Side-chain changes in a minibinder against a Halanaerobium PRD domain

The target is a PRD domain-containing protein from Halanaerobium, and the sequence used may be one domain of it. Its site is mostly helical, with nonpolar side chains among charged and polar ones.

Target sequence: MDAKLKERLEILVAGDLLTEELKNKLESLLTDFEASYQVELNNDNAAMLVTHLPMALMRIKRGEAVEDLNEAVLTELKAEEFYTDCLDFIEKIEVETGIEIPEGEKNYLVLHFCNLIKQQRG

Starting binder, 66 residues: GISFEELKKLMKEVAKEAKSFKEFEEKGKEVVKKHGLDPNDFVFVKNPKGEFVFYRLEKSYQSVNQ

Here is the predicted structure of the unmutated complex.
């Protein structure tokens, strides 16, 4: 993860939008993702992901409603080569954070991670 | 160039008119680009109160070993 992505997480903690504990877990998990899929996360390709993932997890912890993908987008997502791999990674996030992610949010997050892999392998 | 205080005023107007967070983020990035700044140097969020806010990333290269 590049320095600007780490600064994004630090800003969220400073703004009381993210806990330090969750920030540290996410930095570790995203570094594992880079190694597992041989991708680089930087401010140019992952700025949205590194902001939205922690914000989604904090919303889920508060019991707030989350967004679902529309049916057409979901159908296309499930056909992606890395769909199952990214879903498995989201489930790893659940295990490591102790936060149970609703299915709609899982698919939204899977979409982001799939696009990340596709962008670097395309 | 635009001062950060002027940028905050423009972003408040974008937040008032935006119908969704997605629209806020898209238009906020356009405002940043229009003034010669890099949109990736900003963080756009919807806070727990439902307000659209933004932050500017600042890298400070200070010699802490001097």
């Amino acid at each position: 993860m590049d320095a600007k992505l780490k600064e994004r997480l630090e800003i969220l903690v400073a703004g009381d939008l993210l806990t330090e504990e969750l920030k540290n877990k996410l930095e570790s998990l995203l570094t594992d993702f880079e190694a597992s899929y041989q991708v680089e996360l930087n401010n140019d390709n992952a700025a949205m992901l590194v902001t939205h993932l922690p914000m989604a997890l904090m919303r889920i912890k508060r019991g707030e409603a989350v967004e679902d993908l529309n049916e057409a987008v979901l159908t296309e997502l499930k056909a992606e080569e890395f769909y199952t791999d990214c879903l498995d990674f989201i489930e790893k996030i659940e295990v490591e954070t102790g936060i149970e992610i609703p299915e709609g949010e899982k698919n939204y997050l899977v979409l982001h991670f799939c696009n990340l892999i596709k962008q670097q392998r395309g | 160039g635009i001062s950060f205080e002027e940028l905050k005023k423009l972003m408040k107007e974008v937040a008032k008119e935006a119908k969704s967070f997605k629209e806020f983020e898209e238009k906020g990035k356009e405002v940043v680009k229009k003034h010669g700044l890099d949109p990736n140097d900003f963080v756009f969020v919807k806070n727990p109160k439902g307000e659209f806010v933004f932050y500017r990333l600042e890298k400070s290269y200070q010699s802490v070993n001097q």

All structures and binding effects described here are computed predictions, and none was measured in an experiment.

At the start, the binder's first strand sets V43 against target R8 and V45 against target M55, and the following loop rests P48 on target R62. Binder Y55, on the second strand, lies against target I11 and L17. Each mutant is made from, and compared with, the current lead, initially this design. Mutations always refer to the binder.

What does V45I do on the first strand? Predicted binding is much weaker. Valine rests on target M55, whereas the mutant cannot be placed reliably on the target. Isoleucine adds just one carbon, which suggests a closely fitted position.

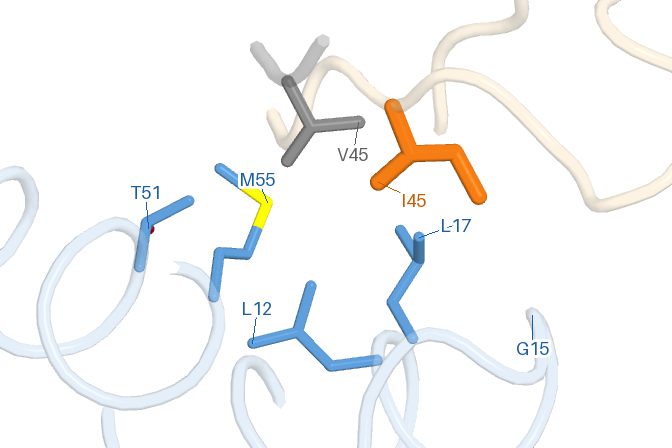
V45I is shown with the old side chain in gray, the new one in orange, and target L12, G15, L17, T51 and M55 in blue. Here and below, any dashes link polar atoms that lie close in one sampled model; only those that persist from model to model count as bonds in the text.

How does F21E fare in the second helix? It strengthens predicted binding and becomes the current lead. Phenylalanine has no consistent partner, while glutamate forms a salt bridge with target R59, a plausible source of the gain. Elsewhere, binder L57 gains contact with target K4, and binder D38 approaches the similarly charged target D44.

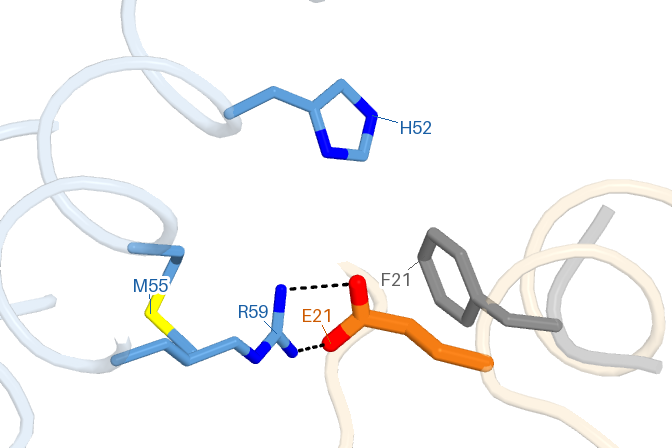
F21E is shown with target H52, M55 and R59.

What follows from E21R+V43A+K59Y? Binding is predicted to be far weaker. In the current lead, E21 pairs with target R59, V43 lies on target R8, and loop residue K59 contacts target E7 and pairs with target E10. The mutant has no dependable bound structure, and the effects of its mutations cannot be separated.

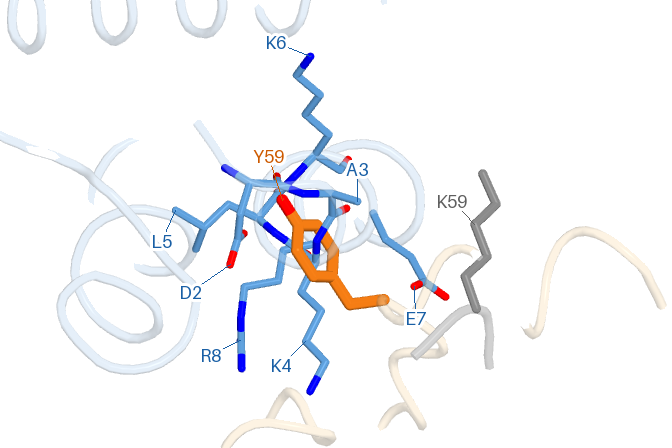
K59Y is laid onto the earlier design's pose, near target K4, E7 and R8.

What happens with P48V, in the loop between the strands? Predicted binding weakens sharply. Proline sits against target R62, but the valine mutant finds no reliable placement. Valine may suit the loop's shape poorly, though there are no contacts to confirm this.

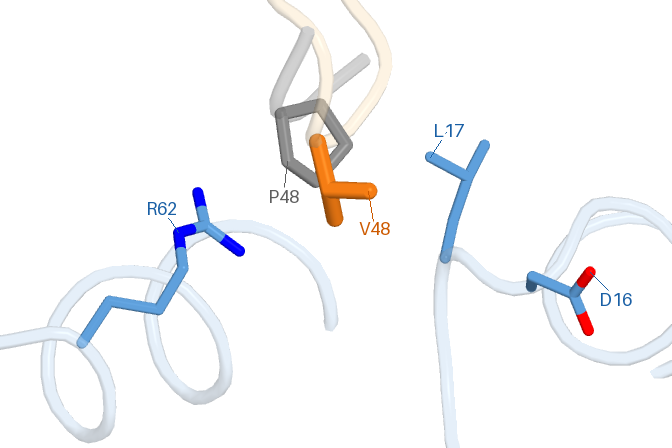
P48V is overlaid on the earlier pose, with target D16, L17 and R62.

How does R56Y affect the design? This mutant has weaker predicted binding. Both side chains only graze target I11 from the second strand, and binder D41 gains a hydrogen bond to target N43, so the contacts do not explain the loss.

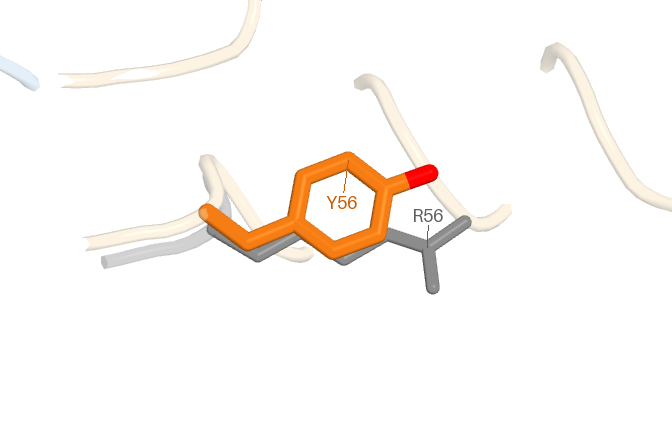
R56Y is shown with no target residue close enough to draw.

What comes of V43I on the first strand? Predicted binding is stronger, and the mutation joins F21E in the current lead. Valine contacts target R8, while isoleucine also reaches target I11 and L12, probably filling this nonpolar patch more snugly. Binder D41 also gains a hydrogen bond to target N43.

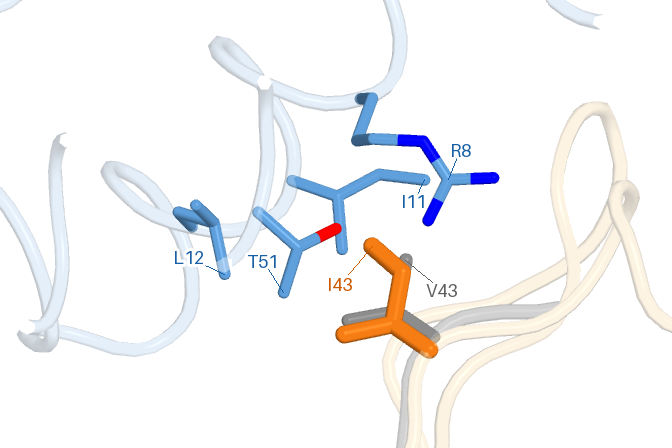
V43I is shown among target R8, I11, L12 and T51.

What is the effect of K22R in the second helix? Predicted binding is about the same, so the current lead stays. Lysine makes no lasting contact, and arginine keeps the positive charge while merely brushing target Y108.

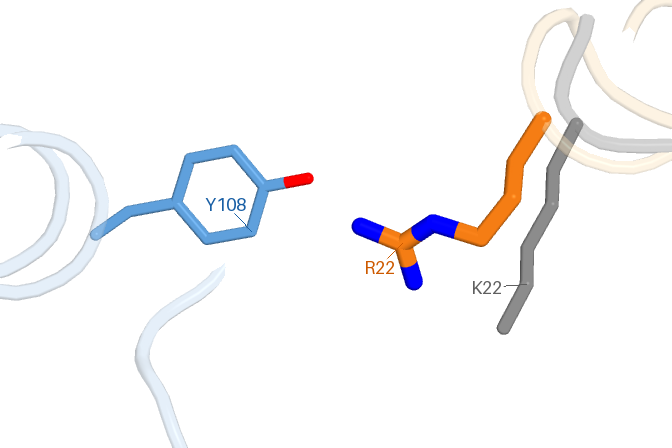
K22R is shown beside target Y108.

How does I43Q compare? Much weaker binding is predicted. Isoleucine lies against target R8, I11 and L12, while the mutant has no trustworthy placement. A polar amide is costly to bury without hydrogen-bond partners, which may be the difficulty here.

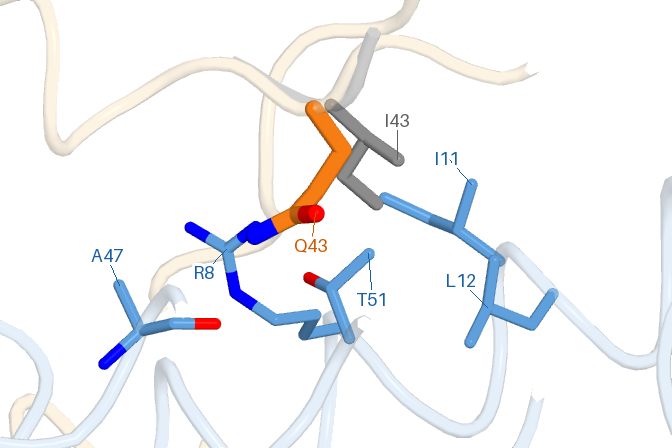
I43Q is laid onto the earlier pose, with target R8, I11, L12, A47 and T51.

What does K22R+K29M+K46Q do? The combination gives stronger predicted binding and is carried forward whole. Binder R22 now forms a salt bridge with target E67. Before and after, binder position 29 only skims target M48, and position 46 target M55 and R59, while binder I43 loses its contact with target L12. The bridge may help, but K22R alone makes little difference, so no single mutation earns the credit.

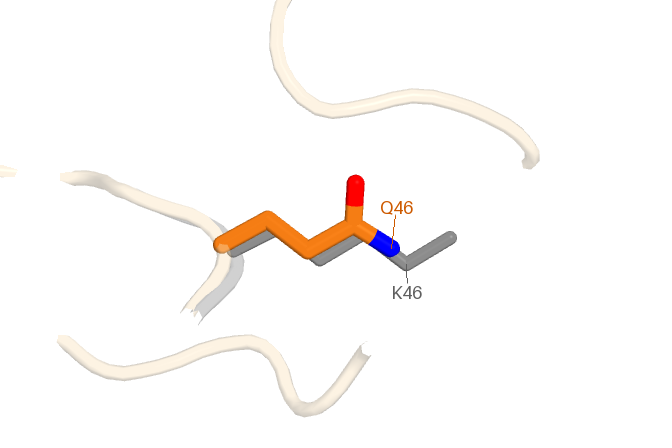
K46Q is shown with no target residue near enough to draw.

How does F42E+P48W+R56M turn out? Predicted binding becomes far weaker. In the current lead, the F42 backbone hydrogen-bonds to target R8, P48 meets target R62, and R56 grazes target I11. Without a reliable model of the mutant complex, the contacts cannot show which change matters.

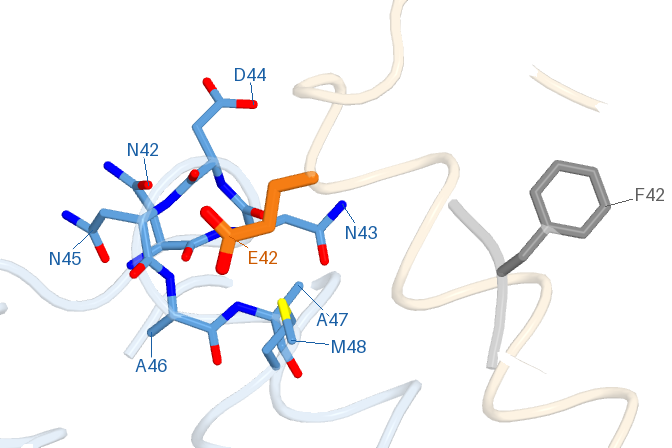
F42E is overlaid on the earlier pose, near target N43, D44, A47 and M48.

What about E21R by itself? Predicted binding is essentially unchanged, and glutamate is retained. Arginine gives up the salt bridge to target R59 and lies against that like-charged residue, but it also pairs with target E67. With both charges nearby on the target, one bridge may substitute for the other.

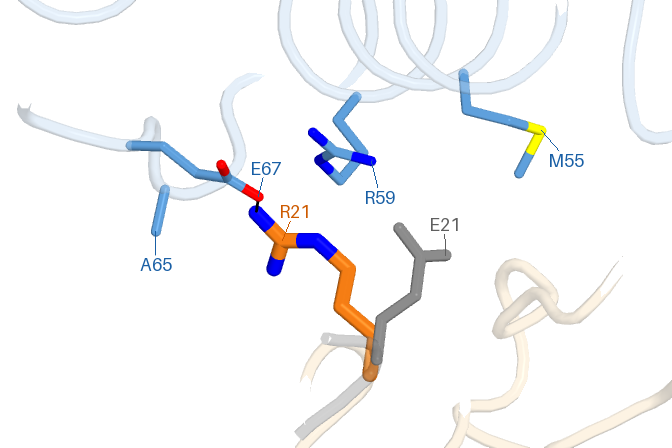
E21R is shown with target M55, R59, A65 and E67.

Where does V45L leave the design? It weakens predicted binding. Leucine keeps valine's contact with target M55 and adds target L17, so touching more of the target need not help. Together with V45I, this suggests that valine's smaller size fits better.

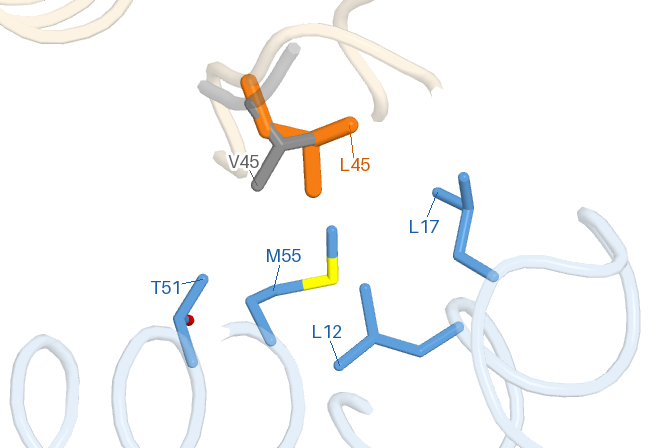
V45L is shown among target L12, L17, T51 and M55.

How does the first strand respond to I43M? Predicted binding is weaker, so isoleucine stays. Methionine keeps the contacts with target R8 and I11 and extends to target L12 and T51. Binder R22 gains a hydrogen bond to target Y108, while binder D41 loses its bond to target N43. The long, flexible methionine may be costlier to hold in place than the compact, branched isoleucine.

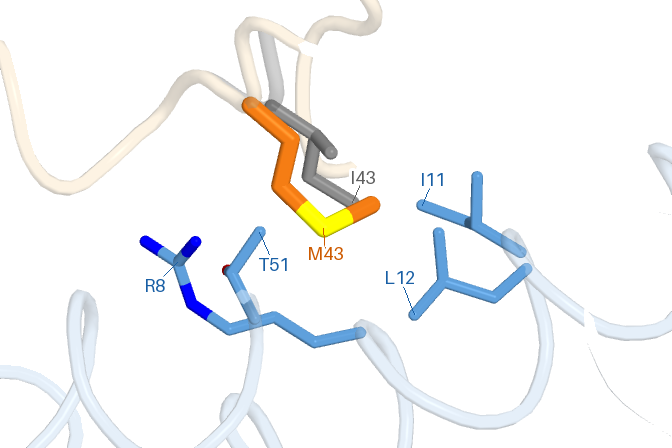
I43M is shown among target R8, I11, L12 and T51.

What does R56K do on the second strand? It leaves predicted binding about level and is not carried forward. Lysine preserves the positive charge and, like arginine, only just reaches target I11, so the interface changes little.

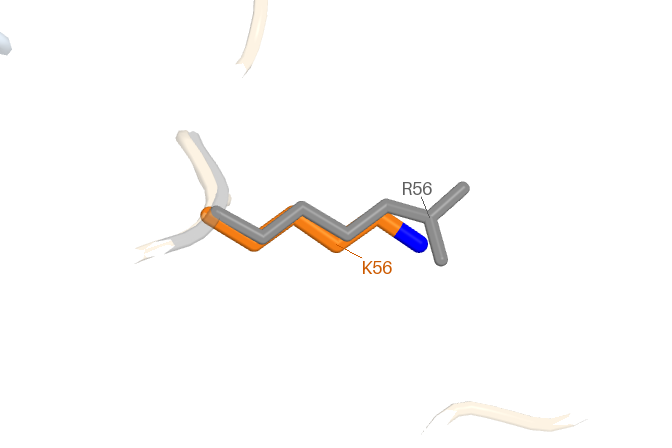
R56K is shown with no target residue close enough to appear.

What results from E21Q+V45I+P48I? The mutant is predicted to bind much more weakly. Its neutral Q21 loses the bridge to target R59 and hardly reaches target M55. Binder I45 contacts target L17 as well as M55, and binder I48 stays on target R62. Binder D41 and L57 lose their contacts with target N43 and I11, respectively. V45I is harmful alone in the starting design, but all three mutations may contribute.

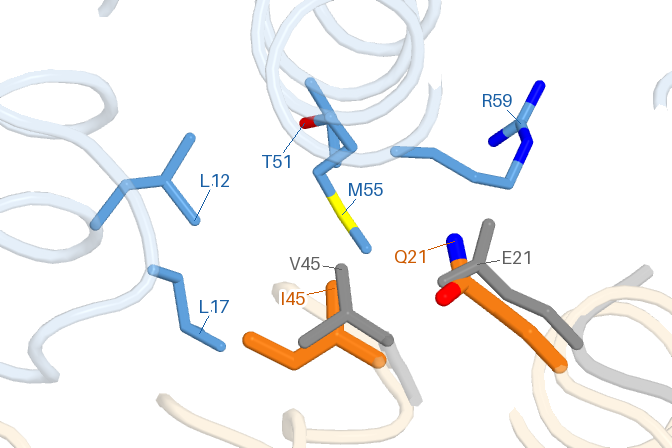
V45I and E21Q are shown with target L17, M55 and R59.

How does P48W behave on its own? Predicted binding holds steady, and the current lead keeps proline. Where proline meets only target R62, tryptophan also lies against target L17, M55, M58 and R59 and hydrogen-bonds to the backbone of target D16. Binder R22 gains a hydrogen bond to target Y108. The added contacts may just offset the loss of proline's rigidity in the loop. This result also suggests that P48W alone does not account for the weakening in F42E+P48W+R56M.

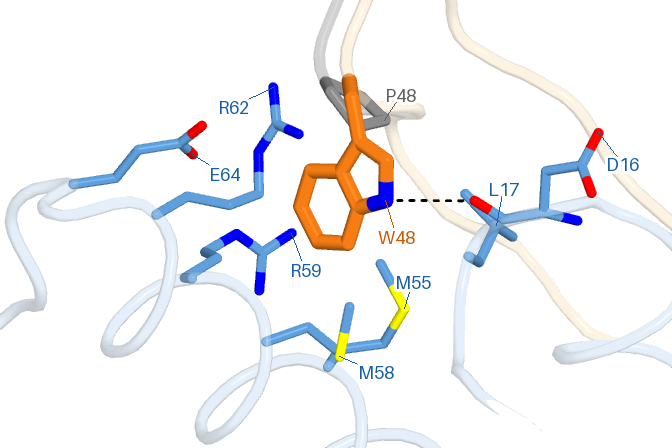
P48W is shown with target D16, L17, M55, M58, R59 and R62.

What happens with R22Y+E25G+Q46R? Far weaker binding is predicted. Binder position 22 trades its salt bridge with target E67 for contacts with target H52 and Y108 and a hydrogen bond to target E105. Glycine at binder position 25 loses glutamate's hydrogen bond and packing with target H52, and binder position 46 remains at the fringe of the interface. Binder E21 picks up target H52 and M55, binder N40 bonds to the backbone of target D44, and binder D41 loses target N43. The lost charged side chains could matter, as could glycine's tendency to loosen a helix, but no mutation is isolated.

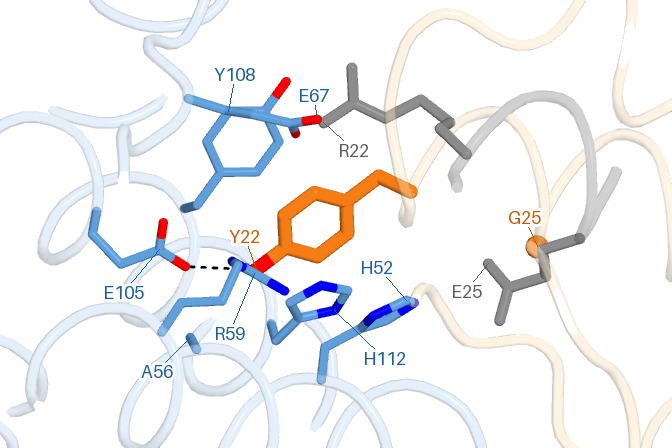
R22Y and E25G are shown with target H52, E67, E105 and Y108.

What is the effect of S60E in the third helix? There is no appreciable change in predicted binding, and serine stays. It lightly brushes target K4, and glutamate finds no consistent partner despite that nearby positive charge.

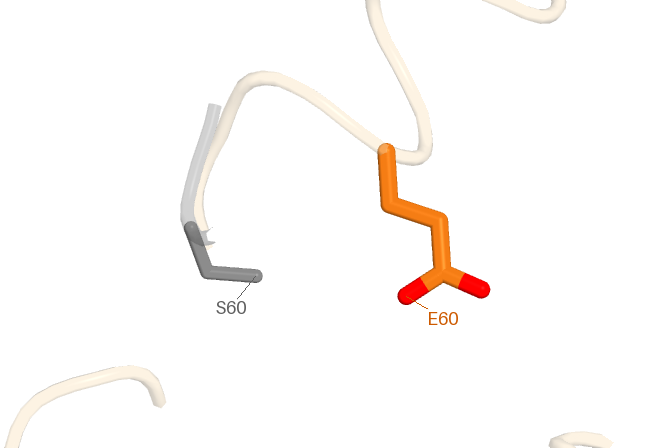
S60E is shown with the old binder laid onto the new pose and no target residue near enough to draw.

How does E21W+E25M+I43D fare? Predicted binding weakens greatly. In the current lead, E21 pairs with target R59, E25 hydrogen-bonds to target H52, and I43 rests on target R8 and I11. The mutant complex cannot be modelled with confidence. Aspartate may suit the nonpolar patch as poorly as glutamine seems to, but two polar partners for the target are removed at the same time, so the cause is uncertain.

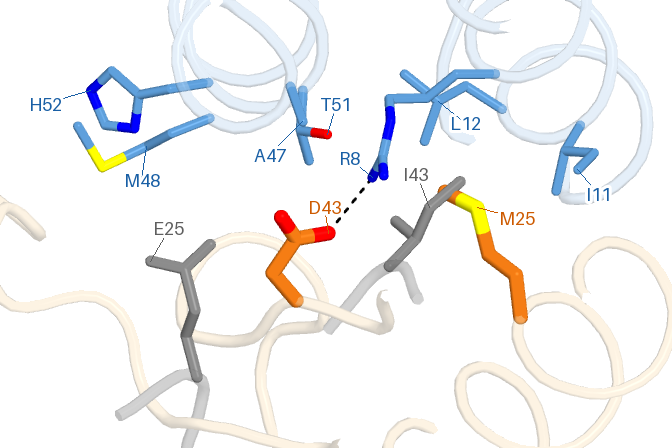
I43D and E25M are shown with target R8, I11, L12, M48, T51 and H52.

The best design overall carries F21E+K22R+K29M+V43I+K46Q. Its predicted binding is far stronger than that of the start, and its interface is modelled with confidence.

Final binder: GISFEELKKLMKEVAKEAKSEREFEEKGMEVVKKHGLDPNDFIFVQNPKGEFVFYRLEKSYQSVNQ

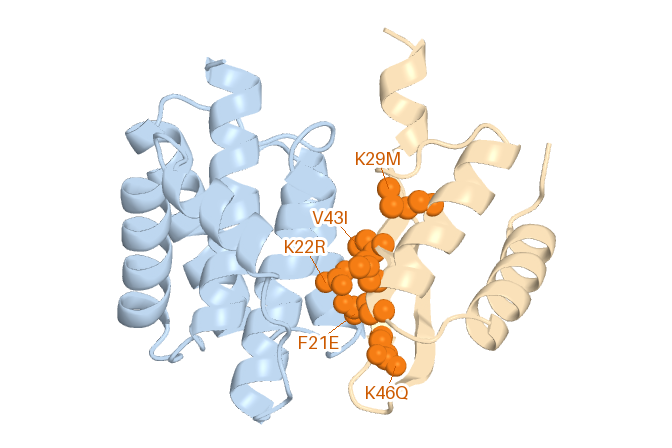
The whole final complex is shown with the target in pale blue, the binder in pale orange, and the side chains that differ from the start as orange spheres.

Against this target, the predictions favor closely sized nonpolar side chains on the binder's first strand: isoleucine at 43 against target R8 and I11, and valine at 45 against target M55. Proline suits binder position 48, beside target R62, with tryptophan about as good. The best design also keeps Y55 and L57 against target I11, D41 paired with target K4, and backbone hydrogen bonds from N40, F42 and E58, though none of these is tested alone.

On the binder's second helix, the predictions favor charged side chains with a partner in reach: glutamate at 21 for target R59, or equally arginine for target E67. Binder R22 facing target E67 and binder E25 facing target H52 are supported only by combined mutations, as are binder M29 and Q46. The changes to avoid in the binder are polar side chains or methionine at 43, isoleucine or leucine at 45, valine at 48 and tyrosine at 56. Predicted binding appears to depend more on how well a side chain fits than on how much of the target it touches.